# Side-chain replacements in a nanobody against a HIRAN domain-containing protein

The target is a HIRAN domain-containing protein from Alphaproteobacteria.

Target sequence: MGLLGWLFGSKPQRVQYAIEGSGDYELDVVGESHYQAELNRICGGKTDDGHEMEVEALLVEEPTNPYDSNAVAVVIDGLVVAYLPRDDAAAYRQLLSRQKLSGEHLKVDALIVGGWNRGRRGQGHYGVKLDVDMPLTIREEPR

Starting nanobody, numbered sequentially along the chain: QVQLQESGGGLVQPGGSLRLSCAASGTIVSRFPMGWYRQAPGKERELVASIFSDGLTFYAESVEGRFTISRDNVKNTLYLQMNSLKPEDTAMYYCRDQFRGSWGQGTQVTVSS

Backbone model:
Amino acid sequence: MGLLGWLFGSKPQRVQYAIEGSGDYELDVVGESHYQAELNRICGGKTDDGHEMEVEALLVEEPTNPYDSNAVAVVIDGLVVAYLPRDDAAAYRQLLSRQKLSGEHLKVDALIVGGWNRGRRGQGHYGVKLDVDMPLTIREEPR
Amino acid sequence: QVQLQESGGGLVQPGGSLRLSCAASGTIVSRFPMGWYRQAPGKERELVASIFSDGLTFYAESVEGRFTISRDNVKNTLYLQMNSLKPEDTAMYYCRDQFRGSWGQGTQVTVSS
Repeated sequence: MGLLGWLFGSKPQRVQYAIEGSGDYELDVVGESHYQAELNRICGGKTDDGHEMEVEALLVEEPTNPYDSNAVAVVIDGLVVAYLPRDDAAAYRQLLSRQKLSGEHLKVDALIVGGWNRGRRGQGHYGVKLDVDMPLTIREEPR
Repeated sequence: QVQLQESGGGLVQPGGSLRLSCAASGTIVSRFPMGWYRQAPGKERELVASIFSDGLTFYAESVEGRFTISRDNVKNTLYLQMNSLKPEDTAMYYCRDQFRGSWGQGTQVTVSS
């Protein structure tokens, strides 16, 4: 599957790929501070005790990003909510290249944490963790 | 310095159409995730549609099939074609560069019979 297939309005891929994880949600992401409104919308607002919301994310490559050609966005419900850390993005991009999957949108399980508000006692920002084990493993998902 | 300027809003009857434009400078609309958002009075801003550098698009469920996000890379402009407009589409519409976090000033869309 090449980049041109996407530019001509390709339909959803016939095979969906995902990153395999063990359910531990150990990969921290970066940049969530810029996406707090998006995370708040996804979670439906802050609560006294915050959130532990399991959601599906997509990893979207940004090869034309002039600041980091390895940049990989973390996307939930069409919203960018974070980016992979630089070293993890590079490893992810290398994996996809070796597997001939560059440009594919891989699914990953995500956990949105935080987003608590206790009034005078303070409040916490949202964070995102990904269910990603190292070394990275790709699986095909059933439809 | 990212500058985003929306235009094309206005008053329209239900069932009508509008096309919003977002002229961009200081960013390249083909290289970053871009989006249209809207904010109705008393509500939080919400994503309407997004487009990624590789052409992947997402739509809010409430607008899917009626709205189309697109871009003109030569003019460095993001578009939102809005068809079959409903009163609940009434809102201020904003363009956003999701990587840089920049917002435009907004353009008002009012759908009223």

All structures and outcomes here are computed predictions, untested by experiment.

## Trial 1

The binder's D54, in CDR2, hydrogen-bonds to target H105; what does D54T do to the starting design?

The modelled interface improves, and this variant becomes the working design. T54 keeps the hydrogen bond and rests against target E61 and H105, while several contacts shift elsewhere. Removing a negative charge near E61 may relieve repulsion.

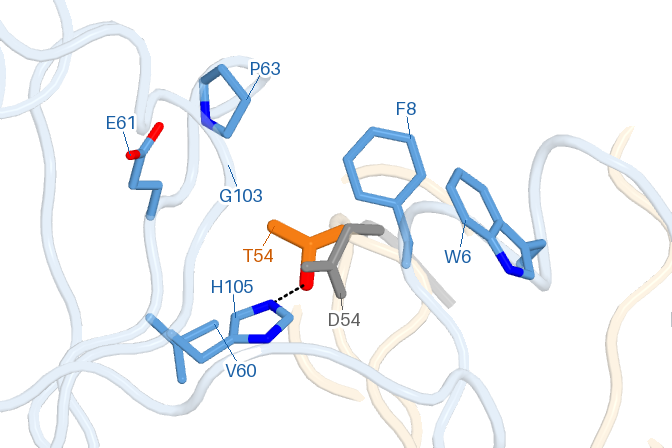
D54T, with the old side chain gray, the new one orange and target residues, including E61 and H105, blue. The close-ups each come from a single predicted structure, whose polar contacts are dashed; the text follows the consensus of the predictions, so the two can differ.

## Trial 2

Binder P33 in CDR1 touches target E62 and V80, and binder L56 in CDR2 touches target H105. How does P33R/L56V fare?

It is far inferior by the score and is dropped. The nanobody can no longer be placed reliably on the target. Arginine may be too bulky here, or valine too short, but their effects cannot be separated.

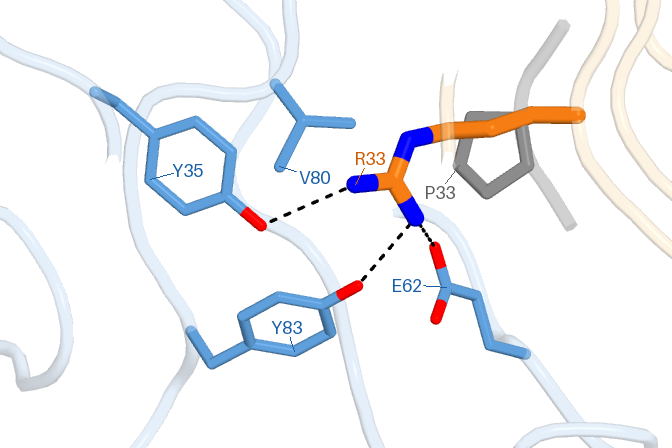
P33R beside target Y35, E62, V80 and Y83.

## Trial 3

What follows from F52L, given that this CDR2 ring lies against target V60, V75 and G78?

A large predicted loss follows, so F52 stays. No dependable binding arrangement emerges. Leucine is also hydrophobic, which suggests that this nonpolar patch needs the particular size and shape of phenylalanine.

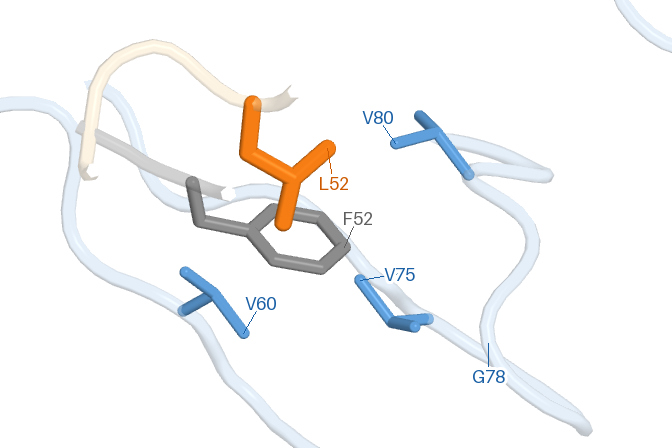
F52L with target V60, V75, G78 and V80.

## Trial 4

In CDR1, R31 touches target T64 and hydrogen-bonds to it through the binder's backbone. What is the effect of R31Y?

Predicted binding is stronger, and Y31 joins the working design. Both interactions with T64 persist, and binder F32 gains contact with target N65. The ring may help settle the loop against this surface.

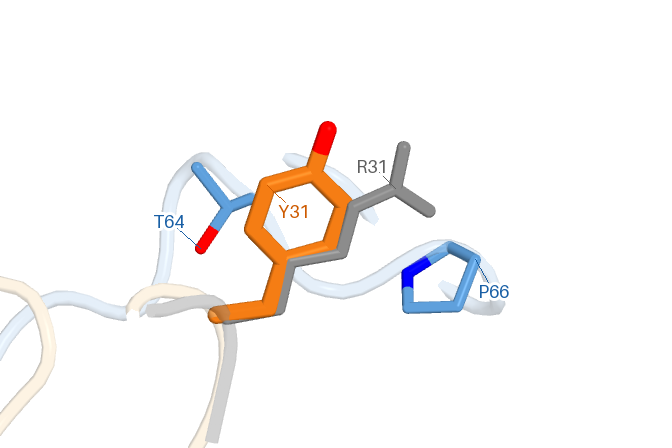
R31Y near target T64 and P66.

## Trial 5

F99 in CDR3 sits against target N65, Y67 and Y83. What happens when F99Y adds a hydroxyl?

The replacement is predicted to be neutral and is not kept. Y99 meets the same residues, so the shared aromatic ring probably does the work.

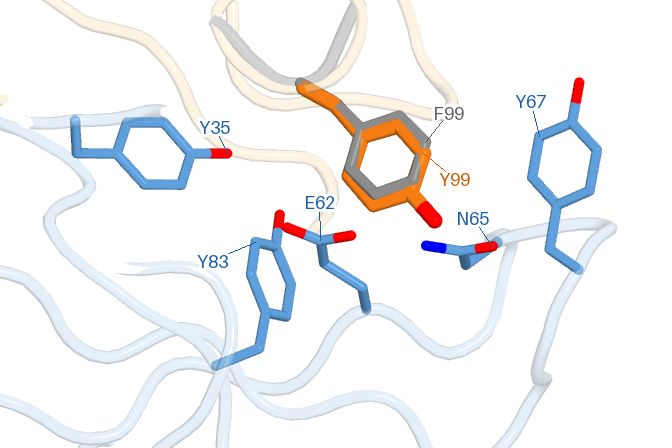
F99Y among target N65, Y67 and Y83.

## Trial 6

How does the design respond to F58Y, at a CDR2 ring that contacts target D77 and G78?

The score is essentially unchanged, and F58 remains. Tyrosine keeps those neighbours and also reaches target G5 and W6, while binder F32 loses target N65. Extra contacts need not bring a net benefit.

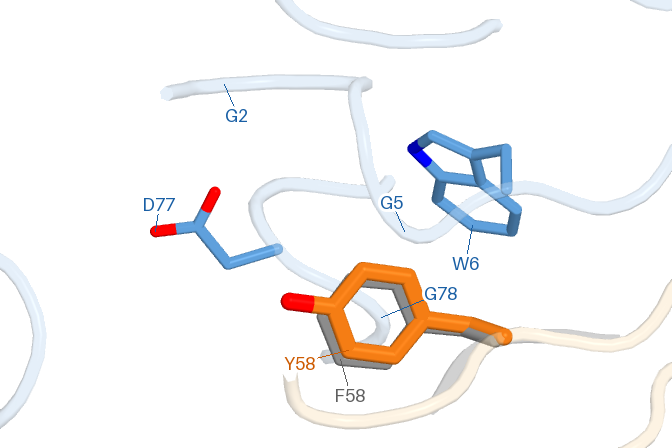
F58Y with target G5, W6, D77 and G78.

## Trial 7

Q98 in CDR3 hydrogen-bonds through its backbone to target Y35, touches target V80 and bonds to that residue's backbone. What does Q98Y do?

The modelled interface deteriorates sharply, so Q98 is retained. Y98 only grazes target Y35, E38, G78 and L79, the hydrogen bonds vanish, and binder F99 loses target N65 and Y83. The bulky ring probably displaces the loop from a site suited to slender, polar glutamine.

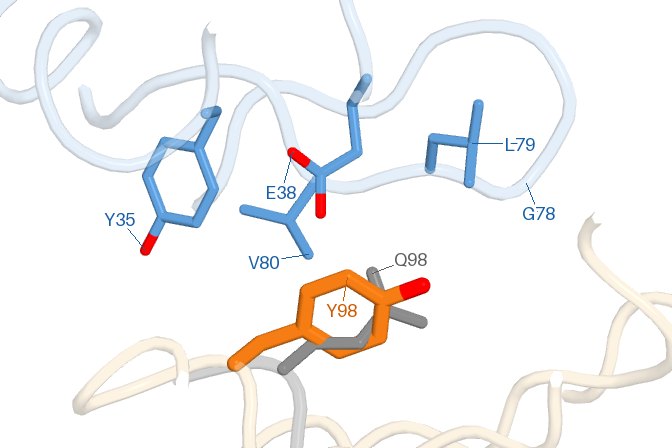
Q98Y amid target Y35, E38, G78, L79 and V80.

## Trial 8

Binder T54 lies against target E61 and H105, hydrogen-bonding to the latter. How does T54E compare?

It is inferior by the score and is set aside. E54 touches target P63 instead, and binder F52 loses target G78. Both acidic residues tried here trail threonine, consistent with repulsion from E61.

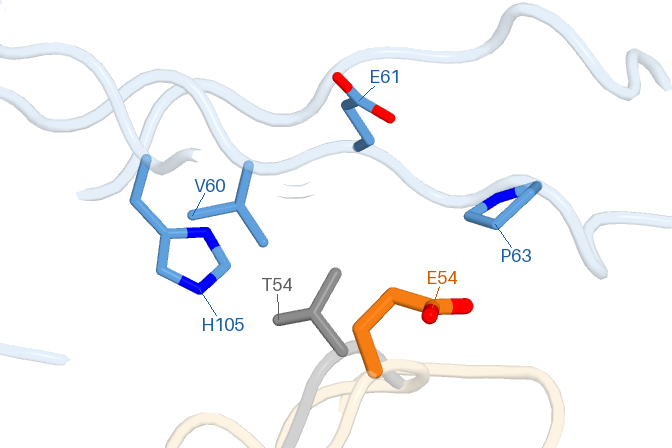
T54E near target V60, E61, P63 and H105.

## Trial 9

What comes of L56H, where the CDR2 leucine leans on target H105?

Predicted binding is much weaker, and L56 stays. H56 still touches H105, so the contacts do not explain the result. One possibility is that polar histidine is costlier to shield from water than leucine.

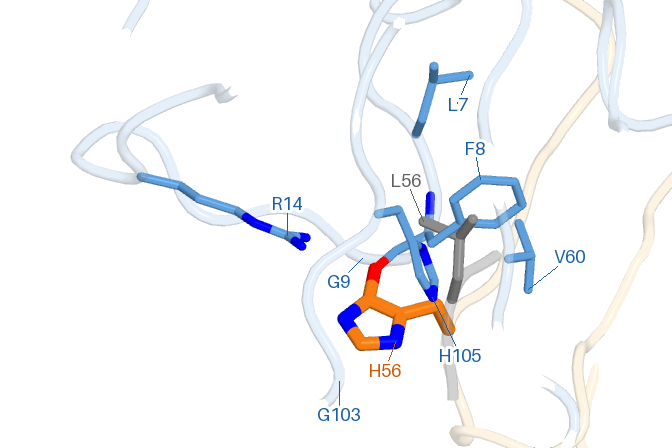
L56H with target residues including F8, V60 and H105.

## Trial 10

Binder F52 covers target V60, V75 and G78. What happens when F52W enlarges the ring?

The replacement is predicted to be strongly deleterious and is discarded. The complex has no trustworthy modelled geometry. Since leucine and tryptophan both fare badly, the site appears to demand a close fit in addition to hydrophobicity.

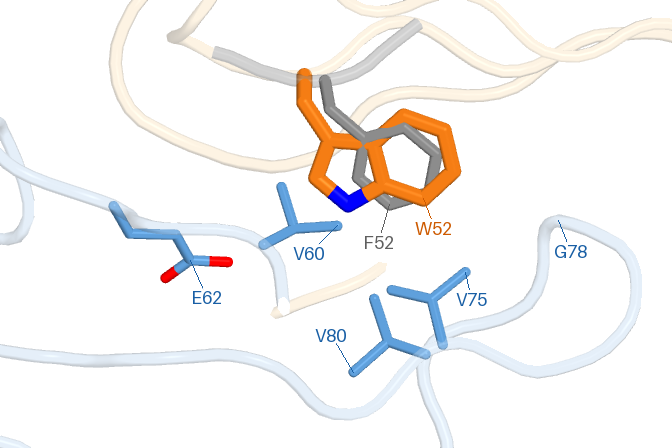
F52W beside target V60, V75, G78 and V80.

## Trial 11

In CDR3, R96 forms a salt bridge with target E38, and F99 contacts target N65, Y67 and Y83. What does R96N/F99L bring?

It brings a predicted loss, and neither replacement is kept. N96 has no lasting target contact, and L99 retains only Y83. Binder Q98 also loses its bond to target Y35, and framework E46 its salt bridge to target R41. The missing charge, the missing ring or both could be responsible.

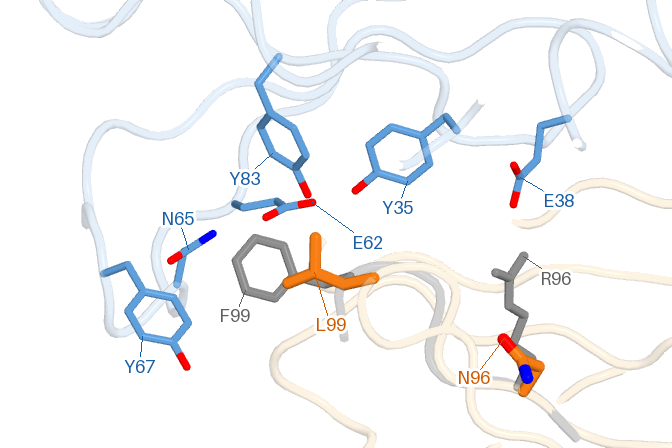
R96N/F99L with target Y35, E38, N65, Y67 and Y83.

## Trial 12

Binder T54 touches target E61 and hydrogen-bonds to target H105. How does the nonpolar replacement T54L fare?

Predicted binding is about the same, so T54 remains. L54 contacts target P63 instead, binder L56 gains target V60, and binder F52 loses target G78. The hydrogen bond thus seems dispensable, and avoiding negative charge better explains the pattern at position 54.

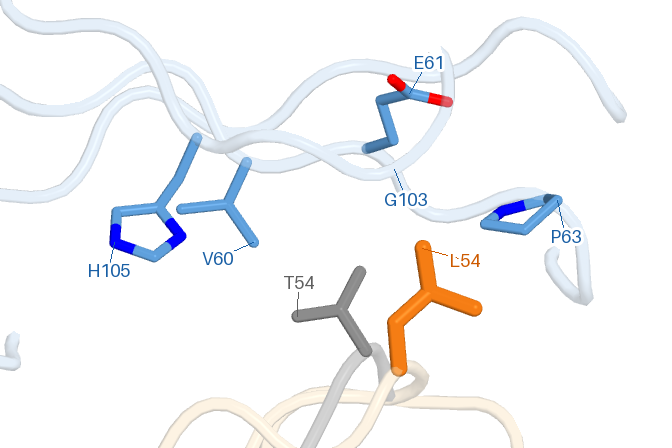
T54L near target V60, E61, P63 and H105.

## Trial 13

Binder P33 meets target E62 and V80, whereas G101 in CDR3 has no stable target contact. What is the result of P33A/G101H?

The pair is superior by the score and enters the working design. A33 only brushes E62 and V80, while H101 lies against target H34 and Y35. In CDR1, S30 takes over the backbone bond to target T64 from Y31, which gains target P66, and F32 gains target Y67. Binder F99 loses target N65. The benefit could come from the new ring contacts, a reseated CDR1 or both.

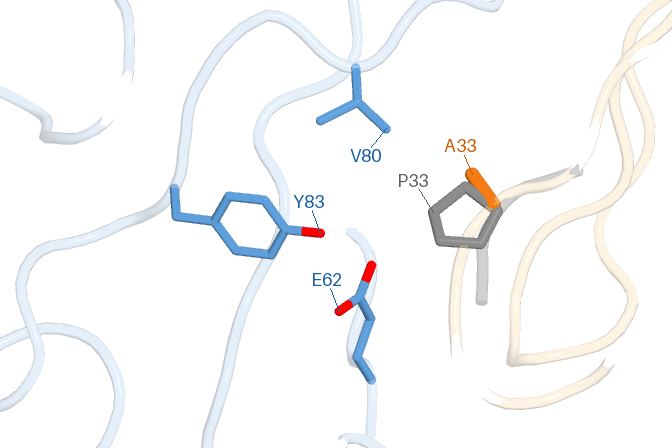
P33A beside target E62, V80 and Y83.

## Trial 14

Binder F58 contacts target D77 and G78, and R100 in CDR3 touches and hydrogen-bonds to target Y67. What does F58K/R100I do?

The predicted loss is large, and the pair is dropped. The nanobody's placement becomes uncertain. Lysine removes a flat ring and isoleucine removes side-chain hydrogen bonding, so either might be the cause.

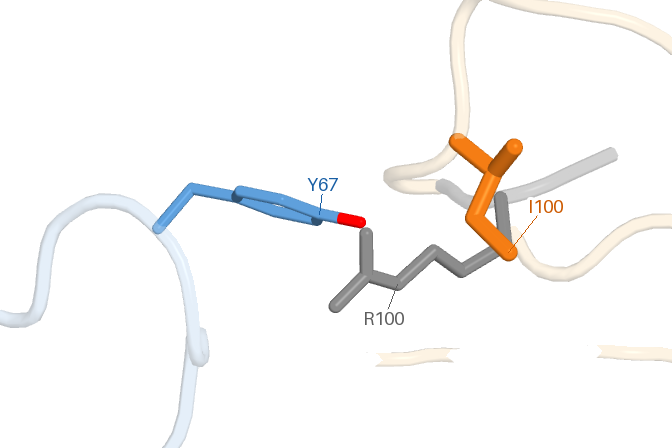
R100I next to target Y67.

## Trial 15

With A33 and H101 in the binder, its F58 still rests on target D77 and G78. How does F58Y fare in this setting?

It is again predicted to be neutral, and F58 stays. Y58 touches the same residues, suggesting that the hydroxyl is tolerated but adds little.

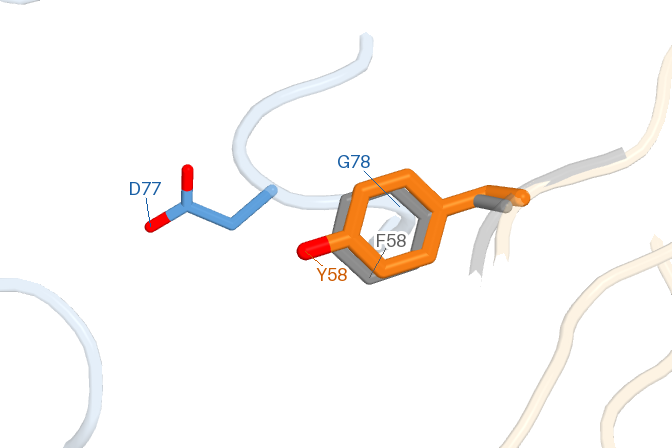
F58Y with target D77 and G78.

## Trial 16

In CDR1, Y31 touches target T64 and P66, and F32 spans target N65, P66 and Y67. What follows from Y31H/F32N?

The modelled interface deteriorates, leaving the working design unchanged. H31 contacts T64 and takes over the backbone bond from binder S30, while N32 merely skims target E62 and P66. Framework E44 loses its salt bridge to target R41. Reduced aromatic coverage of the target loop is a plausible cause, though neither replacement is tested alone.

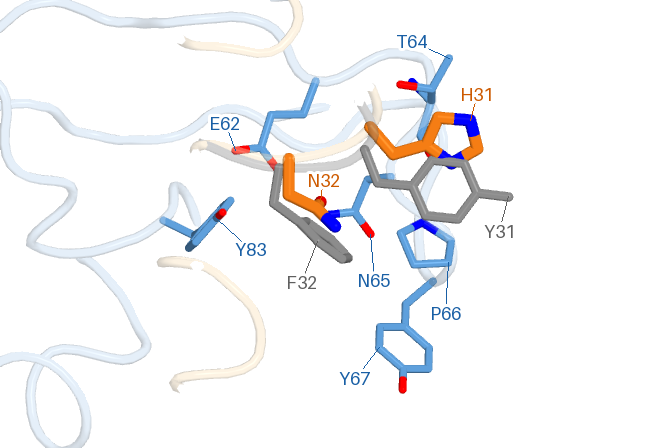
Y31H/F32N along target E62, T64, N65, P66 and Y67.

## What the target wants from a binder

The best design overall carries R31Y/P33A/D54T/G101H: QVQLQESGGGLVQPGGSLRLSCAASGTIVSYFAMGWYRQAPGKERELVASIFSTGLTFYAESVEGRFTISRDNVKNTLYLQMNSLKPEDTAMYYCRDQFRHSWGQGTQVTVSS

It is far superior to the start by the score, and its interface is predicted with confidence.

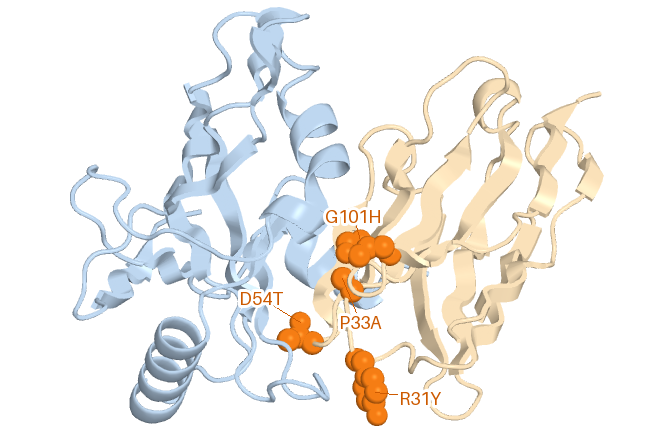
The final complex, with the target pale blue, the binder pale orange and side chains that differ from the start as orange spheres.

In CDR2, the predictions favor phenylalanine at 52 against target V60, V75 and G78, and leucine at 56 against target H105. Position 54 does best with uncharged threonine or leucine, and 58 accepts phenylalanine or tyrosine.

In CDR3, they favor glutamine at 98, bonded to target Y35 and V80, and phenylalanine or tyrosine at 99 against target Y67 and Y83. Support for arginine at 96 facing target E38, arginine at 100 on target Y67 and histidine at 101 by target H34 and Y35 comes only from paired replacements.

In CDR1, they favor tyrosine at 31 along the target's T64–Y67 loop and, again on paired evidence, phenylalanine at 32 and alanine at 33. Binder Y37, L47 and S50 supply contacts around target G78 and L79 but are never varied.

The predictions argue against acidic residues at 54, leucine or tryptophan at 52, histidine at 56 and tyrosine at 98. They also disfavor P33R/L56V, R96N/F99L, F58K/R100I and Y31H/F32N, most of which strip an aromatic ring from the interface.